# Reading a nanobody interface on a STAS domain

The target is a STAS domain-containing protein from Actinomycetota, and the sequence used may be just one domain of it. The binding site spans a helix, the strand that follows it, and a second helix and loop near the C-terminus.

Target sequence: MGMALVHVTRIGTQVVVRLTGELGDAASAELDRAFDEVRVLASSLVAVDLQDVELVEGAGLDFIARLHACWRVKLLNAPTGLRARLASTG

Starting nanobody (VHH): EVQLVESGGGLVQAGESLRLSCAASGSISEIENAGWYRQPPGKQREGVAAILDDILTFYAESVKGRFAISKANAKNTVYLQMNSLRPEDTAVYYCKVDDERGYYWGQGTQVTVSS

Modelled complex:
């Protein structure tokens, strides 16, 4: 089941955004909600956890760029297959 | 103190190319993330291209295949190669860079593409 979930939490002084599933245009509403949560919680650094990501495209990529437009961003736990696919996009 | 200086903007005709540079100076550490953002006339700032943790390279759909972002860490410099420019690429282009201490914005450089 390719359900898209975006979960925002604060761990210590960091805000962590966990992306799960297929993050494309169908997830736009969930991504917008999550961005608003990050804006309320974040101060300087946003970590993006990619462990359970199957695909990031369209709105999902735009979401990560929007985070980078506002904060320092770190990408965490990218799976090997996803990492190879992301490196070849562009 | 860290300062970012963009250069390479200007007035060009549609179909031409420009290369933007963003040189970081001062007490900057190694660049972790870099991106280019633009603000078209009367519109909000939008993402153009970004390199994040050397893992993710993002391009806006409207620029894919025409623009290329790169960075030269030895020079603390970020580049945006812009080919096949169109009038809709007209905007102020801003560089943003992250290091281990925080993030920094440039002052922007105007790119104007006439038909």
């Amino acid at each position: 089941m390719g359900m898209a979930l975006v979960h925002v939490t604060r761990i210590g002084t960091q805000v962590v955004v966990r992306l799960t599933g297929e993050l494309g245009d169908a997830a736009s509403a969930e991504l917008d909600r999550a961005f608003d949560e990050v804006r309320v919680l974040a101060s300087s650094l946003v970590a993006v956890d990619l462990q359970d990501v199957e695909l990031v495209e369209g709105a999902g990529l735009d979401f990560i760029a929007r985070l980078h437009a506002c904060w320092r961003v770190k990408l965490l736990n990218a799976p090997t297959g996803l990492r190879a696919r992301l490196a070849s996009t562009g | 103190e860290v300062q970012l200086v963009e250069s390479g903007g200007g007035l060009v005709q549609a179909g031409e190319s420009l290369r933007l540079s963003c040189a970081a100076s001062g007490s900057i550490s190694e660049i972790e993330n870099a991106g280019w953002y633009r603000q078209p006339p009367g519109k909000q700032r939008e993402g153009v291209a970004a390199i994040l943790d050397d893992i993710l390279t993002f391009y806006a759909e409207s620029v894919k295949g025409r623009f290329a972002i790169s960075k030269a860490n030895a020079k603390n410099t970020v580049y945006l190669q812009m080919n096949s420019l169109r009038p809709e690429d007209t905007a102020v282009y801003y560089c943003k860079v992250d290091d281990e201490r925080g993030y920094y914005w440039g002052q922007g450089t105007q790119v104007t593409v006439s038909s």

Residues are numbered sequentially along each chain, not by an antibody scheme. Every structure and binding verdict here comes from computed predictions of the interface, not from measurement. Each mutant makes one replacement in the best design so far and is compared with that design.

## The CDR2 and CDR3 sides of the interface

Y59N shrinks a binder CDR2 tyrosine that rests against the target's terminal G90. The predicted call is no real difference, and the starting design stays. Asparagine finds no steady contact, which suggests that the original one contributes little.

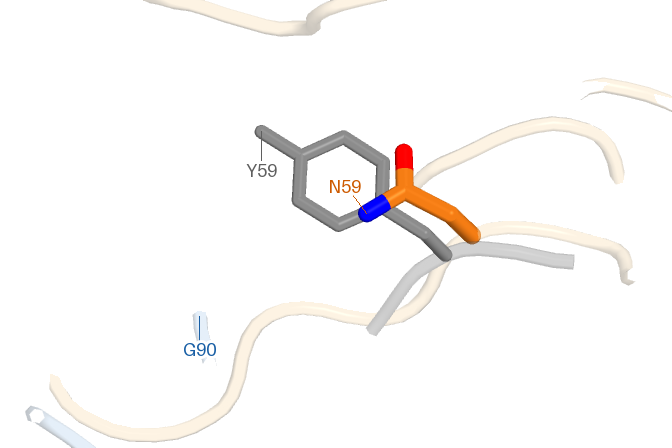
Y59N near target G90, with the old side chain in gray, the new one in orange and the target's residues in blue. Throughout, dashed lines are the polar contacts of just the one model drawn; only those that persist from model to model count as bonds in the text.

K96E reverses the charge of a CDR3 lysine that touches target H68 and A69 and hydrogen-bonds to the backbone of H68 and W71. This mutant is predicted to bind far more loosely and is dropped. It cannot be placed reliably on the target, so its contacts are unknown. Backbone carbonyls at a helix end favor a positive donor, and glutamate would probably be repelled there.

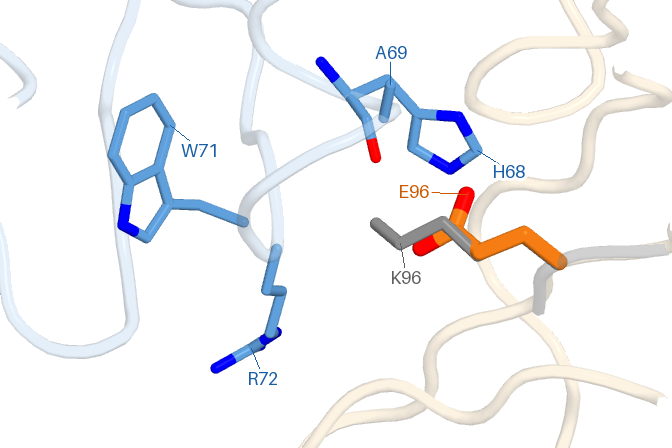
K96E laid onto the earlier design's pose, with target H68, A69, W71 and R72.

F58Y adds a hydroxyl to a CDR2 ring lying against L61, D62 and A65 of the target helix. Predicted affinity improves greatly, and this becomes the best design so far. Tyrosine keeps those contacts and adds a hydrogen bond to D62, although binder L56 loses touch with target L75. The gain likely comes from supplying the acid with a donor while preserving the ring's fit.

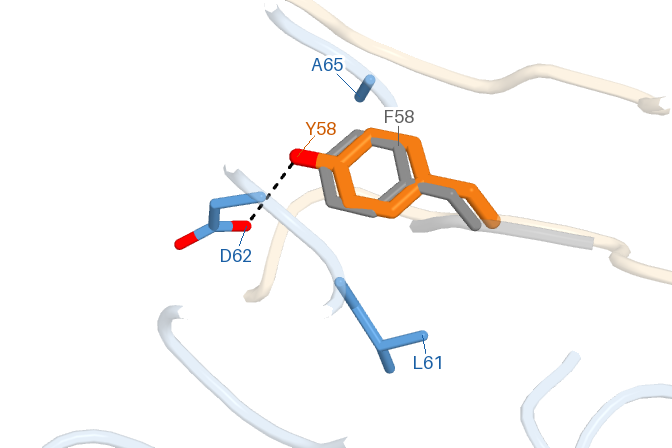
F58Y with target L61, D62 and A65.

Y58L exchanges that ring, with its helix contacts and bond to D62, for a branched aliphatic side chain. For predicted binding it is highly detrimental, so tyrosine stays. Leucine touches target L61, I64 and A65, and binder L56 regains target L75, but D62 is left behind. Hydrophobic contact alone seems a poor substitute.

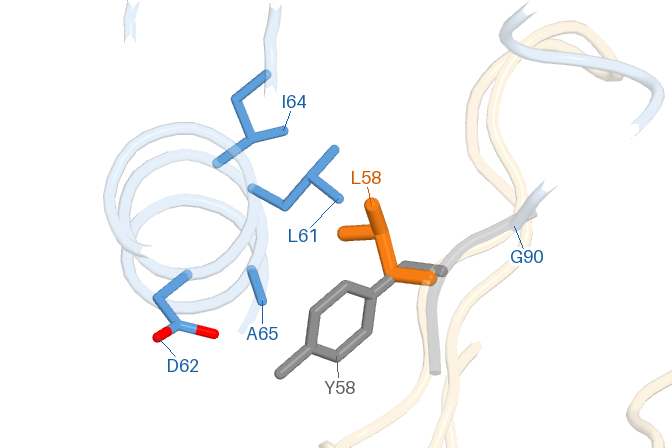
Y58L with target L61, D62, I64, A65 and G90.

Y103V shortens a CDR3 tyrosine that lies against target W71 and R72 and hydrogen-bonds to the C70 backbone. Modelled affinity is severely compromised, and the mutant is rejected. Valine reaches only R72. Binder I55 and L56 also lose target L86, and binder W105 loses A69, so the tyrosine may help seat the whole nanobody.

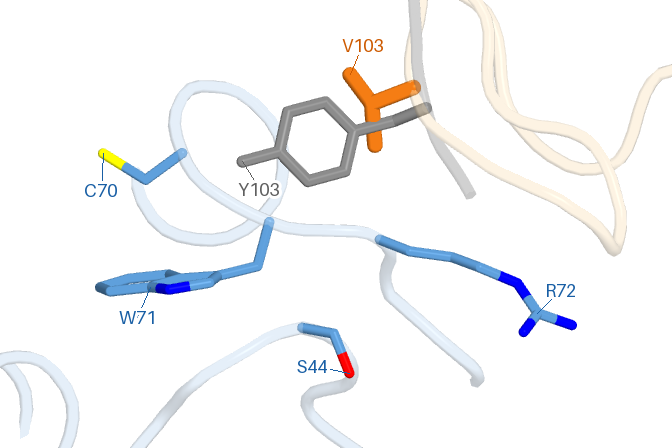
Y103V with target S44, C70, W71 and R72.

## CDR2 between the helices and the strand

L52I moves the branch point of a binder side chain touching target H68 and L75. The predicted call is better, and I52 joins Y58 in the best design so far. Isoleucine has the same partners, so the contacts do not explain the gain. Its beta-branched shape may suit the local backbone.

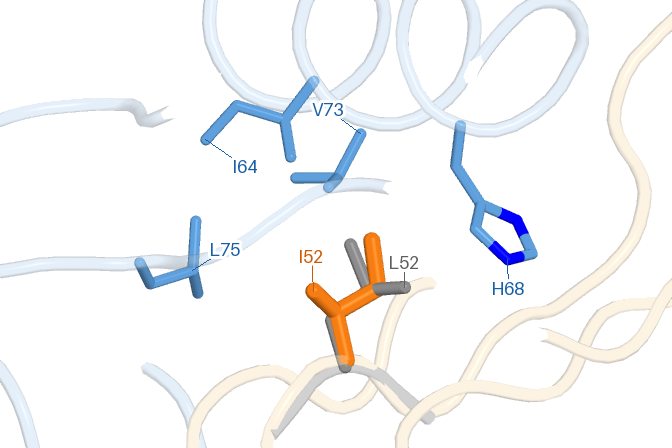
L52I with target I64, H68, V73 and L75.

L56W enlarges a binder residue nestled among target L61, I64 and L86. The mutant is expected to bind far more loosely and is set aside. Tryptophan retains those partners and reaches L75, but binder I55 loses its own contact with L75. The ring probably crowds this hydrophobic patch, so an extra contact need not mean a better fit.

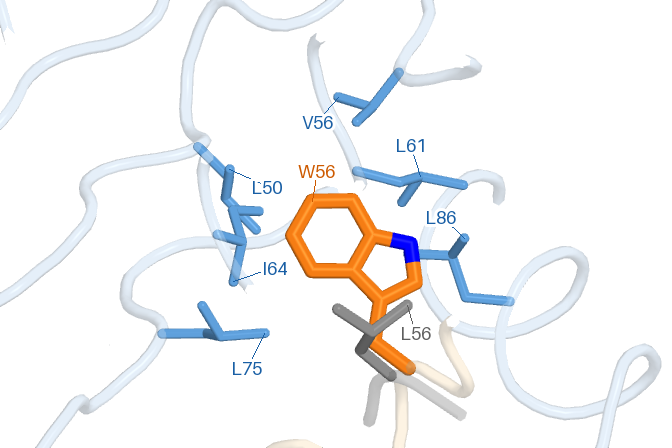
L56W with target L50, V56, L61, I64, L75 and L86.

Y59L replaces the binder's peripheral tyrosine, which now leans on target T89. Predicted affinity is essentially unchanged, and Y59 remains. Leucine touches G90 instead. Together with the asparagine mutant, this suggests that the position is indifferent to polarity and needs no ring.

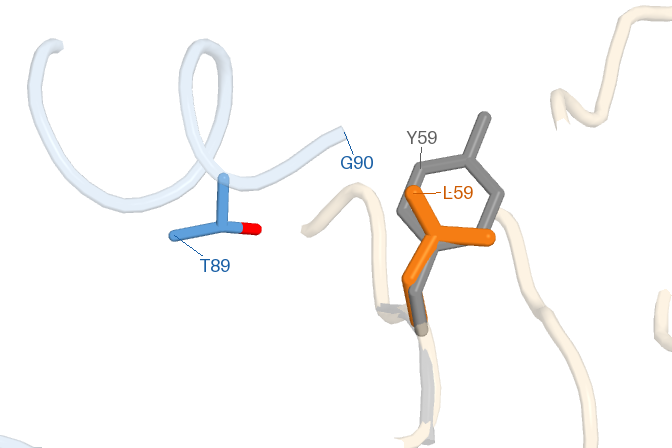
Y59L with target T89 and G90.

D53Y removes a binder acid that contacts target K74 and L75, forming a salt bridge with the former and a hydrogen bond to the latter's backbone. The replacement is detrimental to predicted binding and is not kept. Tyrosine touches both residues but makes neither polar interaction. Binder I55 and T57 also lose their backbone bonds to target A87 and L86, and I55 parts from L86. The acid plausibly holds this loop in place.

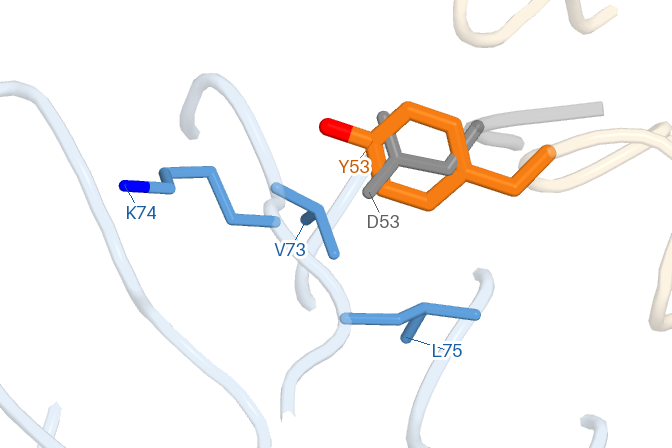
D53Y with target V73, K74 and L75.

## CDR1 and CDR3 around target H68 and R72

G35S adds a side chain where the binder's CDR1 only grazes target H68. Modelled affinity is badly compromised, so glycine stays. Serine hydrogen-bonds to H68, but binder framework residue Y37 loses its hold on that histidine and its bond to the A65 backbone. A new backbone bond between binder T57 and target G90 does not compensate. Glycine probably leaves the room that H68 needs to meet Y37.

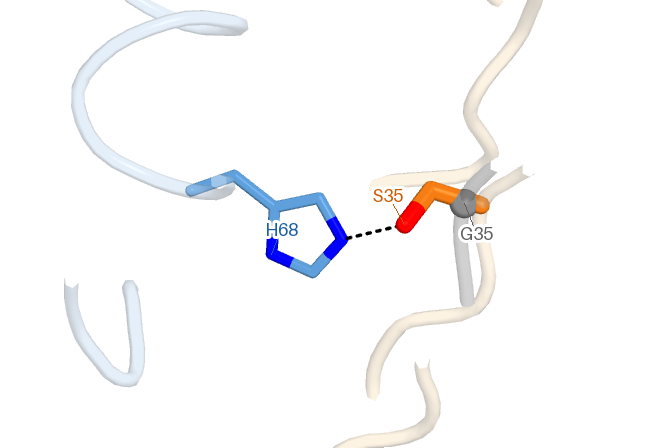
G35S with target H68.

D99E lengthens a CDR3 acid whose backbone hydrogen-bonds to target R72. The predicted call is no difference to speak of, and D99 is retained. The same bond persists with glutamate, as expected of an interaction that does not use the side chain.

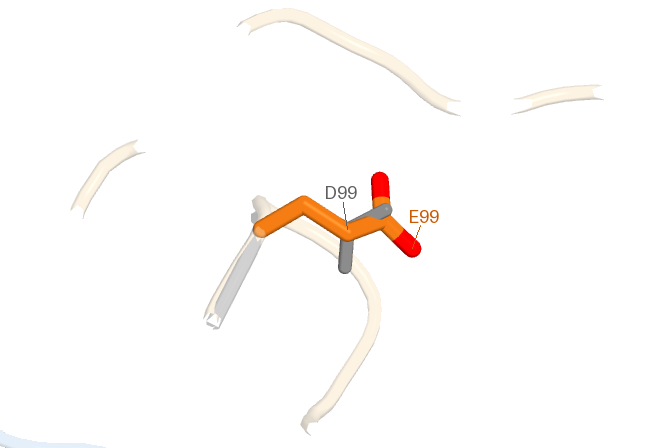
D99E, with no target residue close enough to be drawn.

E100K reverses the charge of the next binder residue, which also bonds to target R72 through its backbone. The mutant is predicted to bind much like the best design so far, which stands. Lysine preserves the bond, so charge appears to matter little here despite the nearby arginine.

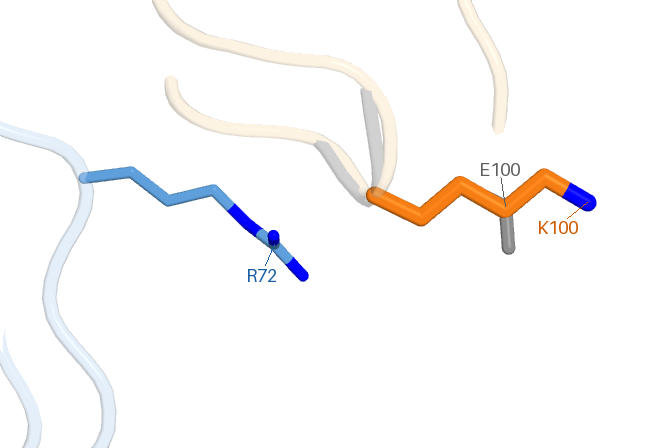
E100K with target R72.

N33S trims a CDR1 asparagine that touches target H68 and hydrogen-bonds to the V73 backbone. Predicted affinity improves, and S33 is carried forward with I52 and Y58. Serine only brushes those target residues, but binder E32 gains a salt bridge to K74, and binder I52 now reaches I64 and V73. The smaller side chain may let its neighbors settle closer, outweighing the lost bond.

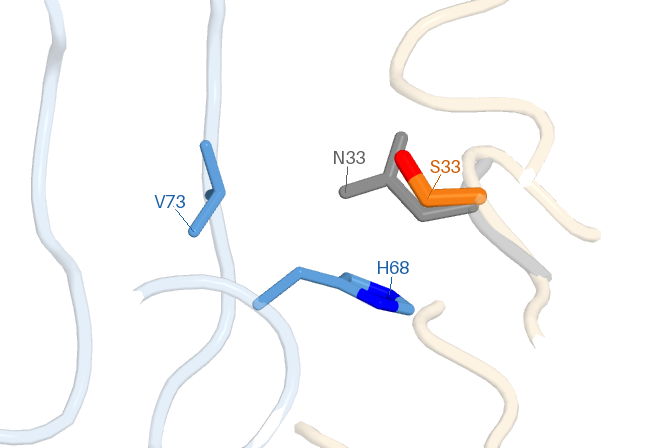
N33S with target H68 and V73.

## Hydrophobic and polar contacts across the site

I55H puts a polar ring in place of a CDR2 isoleucine that touches target L75, R83 and L86 and forms a backbone bond with A87. For predicted binding this is detrimental, and isoleucine stays. Histidine adds a hydrogen bond to R83 and keeps the other interactions except the contact with L86. That nonpolar contact may be worth more than a bond to a flexible arginine.

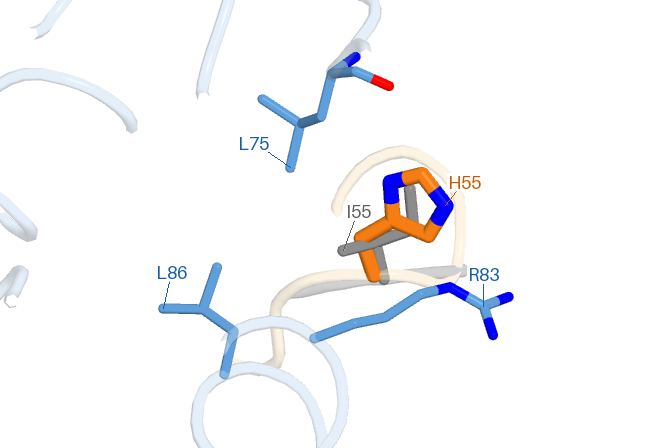
I55H with target L75, R83 and L86.

I55V shortens the same isoleucine, facing target L75, R83 and L86, by one carbon. Modelled affinity is practically unaltered, so I55 remains. Valine preserves all these contacts and the backbone bond to A87. A branched, nonpolar shape seems to matter more than exact length.

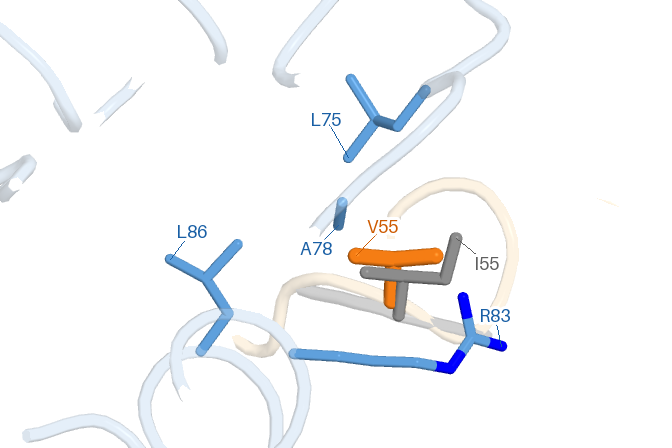
I55V with target L75, A78, R83 and L86.

D98T replaces a CDR3 acid that lies against target R72 and hydrogen-bonds to H68 and the V73 backbone. The predicted call is worse, and the mutant is discarded. Threonine keeps only the R72 contact. It likely lacks the reach and the paired oxygens to link the target's helix and strand.

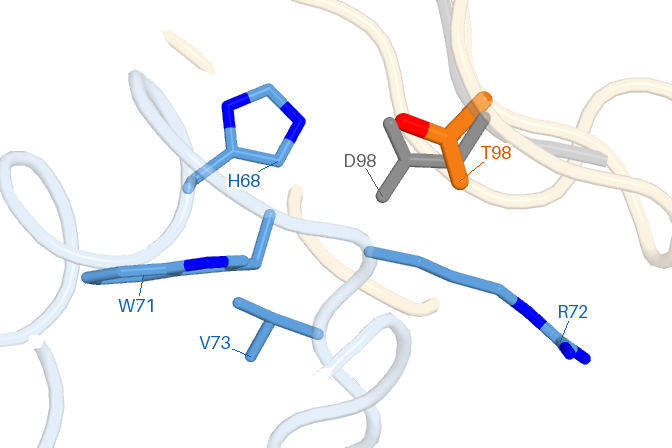
D98T with target H68, W71, R72 and V73.

Y58L is tried in a binder that now carries S33 and I52, where the tyrosine still covers target L61, D62 and A65 and bonds to D62. The mutant is predicted to bind far more loosely and is rejected. Leucine touches only L61 and A65. Binder K96 gains a hydrogen bond to H68, but I52 loses target I64 and T57 loses its backbone bond to L86. The need for tyrosine appears to hold in both backgrounds.

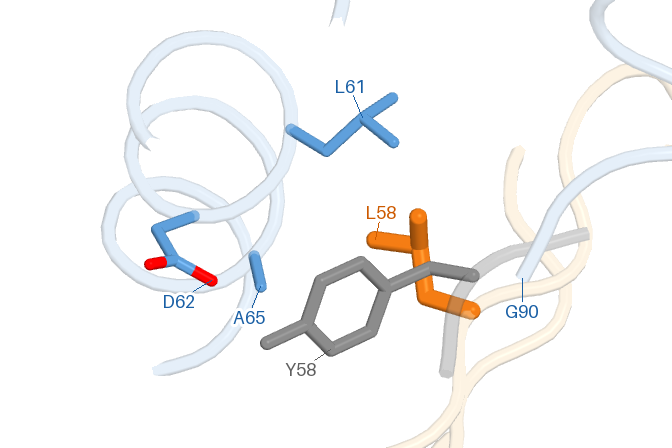
Y58L with target L61, D62, A65 and G90.

D53E extends the binder acid that pairs with target K74, touches L75 and bonds to its backbone. Predicted affinity is about the same, and D53 is kept. Glutamate preserves both polar interactions. Nonpolar contacts shift: it leaves L75, binder I52 and I55 lose I64 and L86, and binder Y103 gains S44. Set beside the tyrosine mutant, this points to the carboxylate as the useful feature.

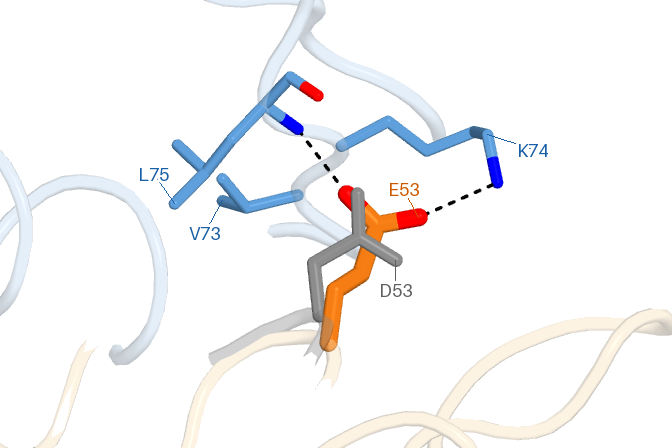
D53E with target V73, K74 and L75.

Y58Q substitutes a flexible amide for the binder ring that spans target L61, D62 and A65 and bonds to D62. It is highly detrimental to predicted binding and is not adopted. Glutamine still bonds to D62 but otherwise touches only L61. Binder K96 gains a bond to H68, while Y37 and W105 lose their links to A65 and A69. Given the phenylalanine and leucine results, the position seems to need ring and donor together.

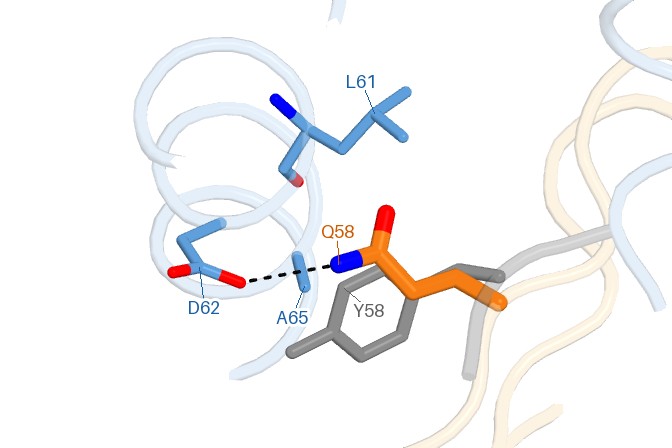
Y58Q with target L61, D62 and A65.

## The whole interface

The best design overall carries N33S, L52I and F58Y. It is predicted to bind far better than the starting nanobody, with a confidently modelled interface.

Final sequence: EVQLVESGGGLVQAGESLRLSCAASGSISEIESAGWYRQPPGKQREGVAAIIDDILTYYAESVKGRFAISKANAKNTVYLQMNSLRPEDTAVYYCKVDDERGYYWGQGTQVTVSS

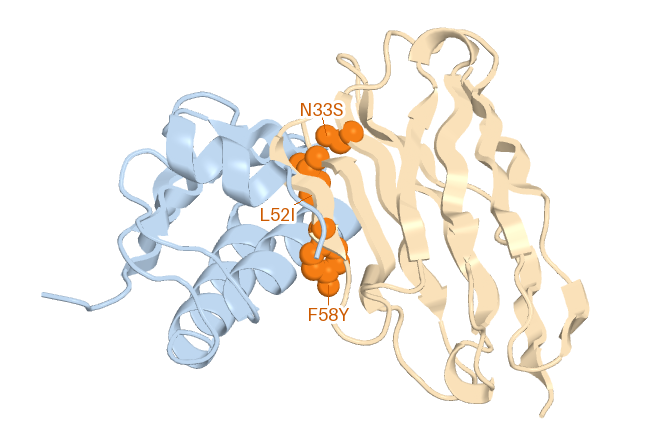
The final complex, with the target in pale blue, the binder in pale orange and the side chains that differ from the start as orange spheres.

Along the target's L61–A69 helix, the predictions favor tyrosine at binder position 58, covering L61 and A65 while bonding to D62. Toward the helix end and the strand, they favor binder K96 and Y103 for backbone hydrogen bonds, D98 to link target H68 with V73, and either acid at 53 to pair with target K74.

The hydrophobic surface around target I64, L75 and L86 is best served by moderate aliphatic side chains: isoleucine at binder 52, isoleucine or valine at 55, and leucine at 56. Near target H68, small residues are preferred, with serine at binder 33 and glycine at 35 apparently leaving room for I52 and Y37. Binder positions 59, 99 and 100 tolerate the replacements tried.

The predictions argue against an acid at binder 96, a bulky ring at 56, and giving up the tyrosines at 58 and 103 or the acids at 53 and 98. They also disfavor new hydrogen bonds that cost existing contacts, as with serine at 35 and histidine at 55.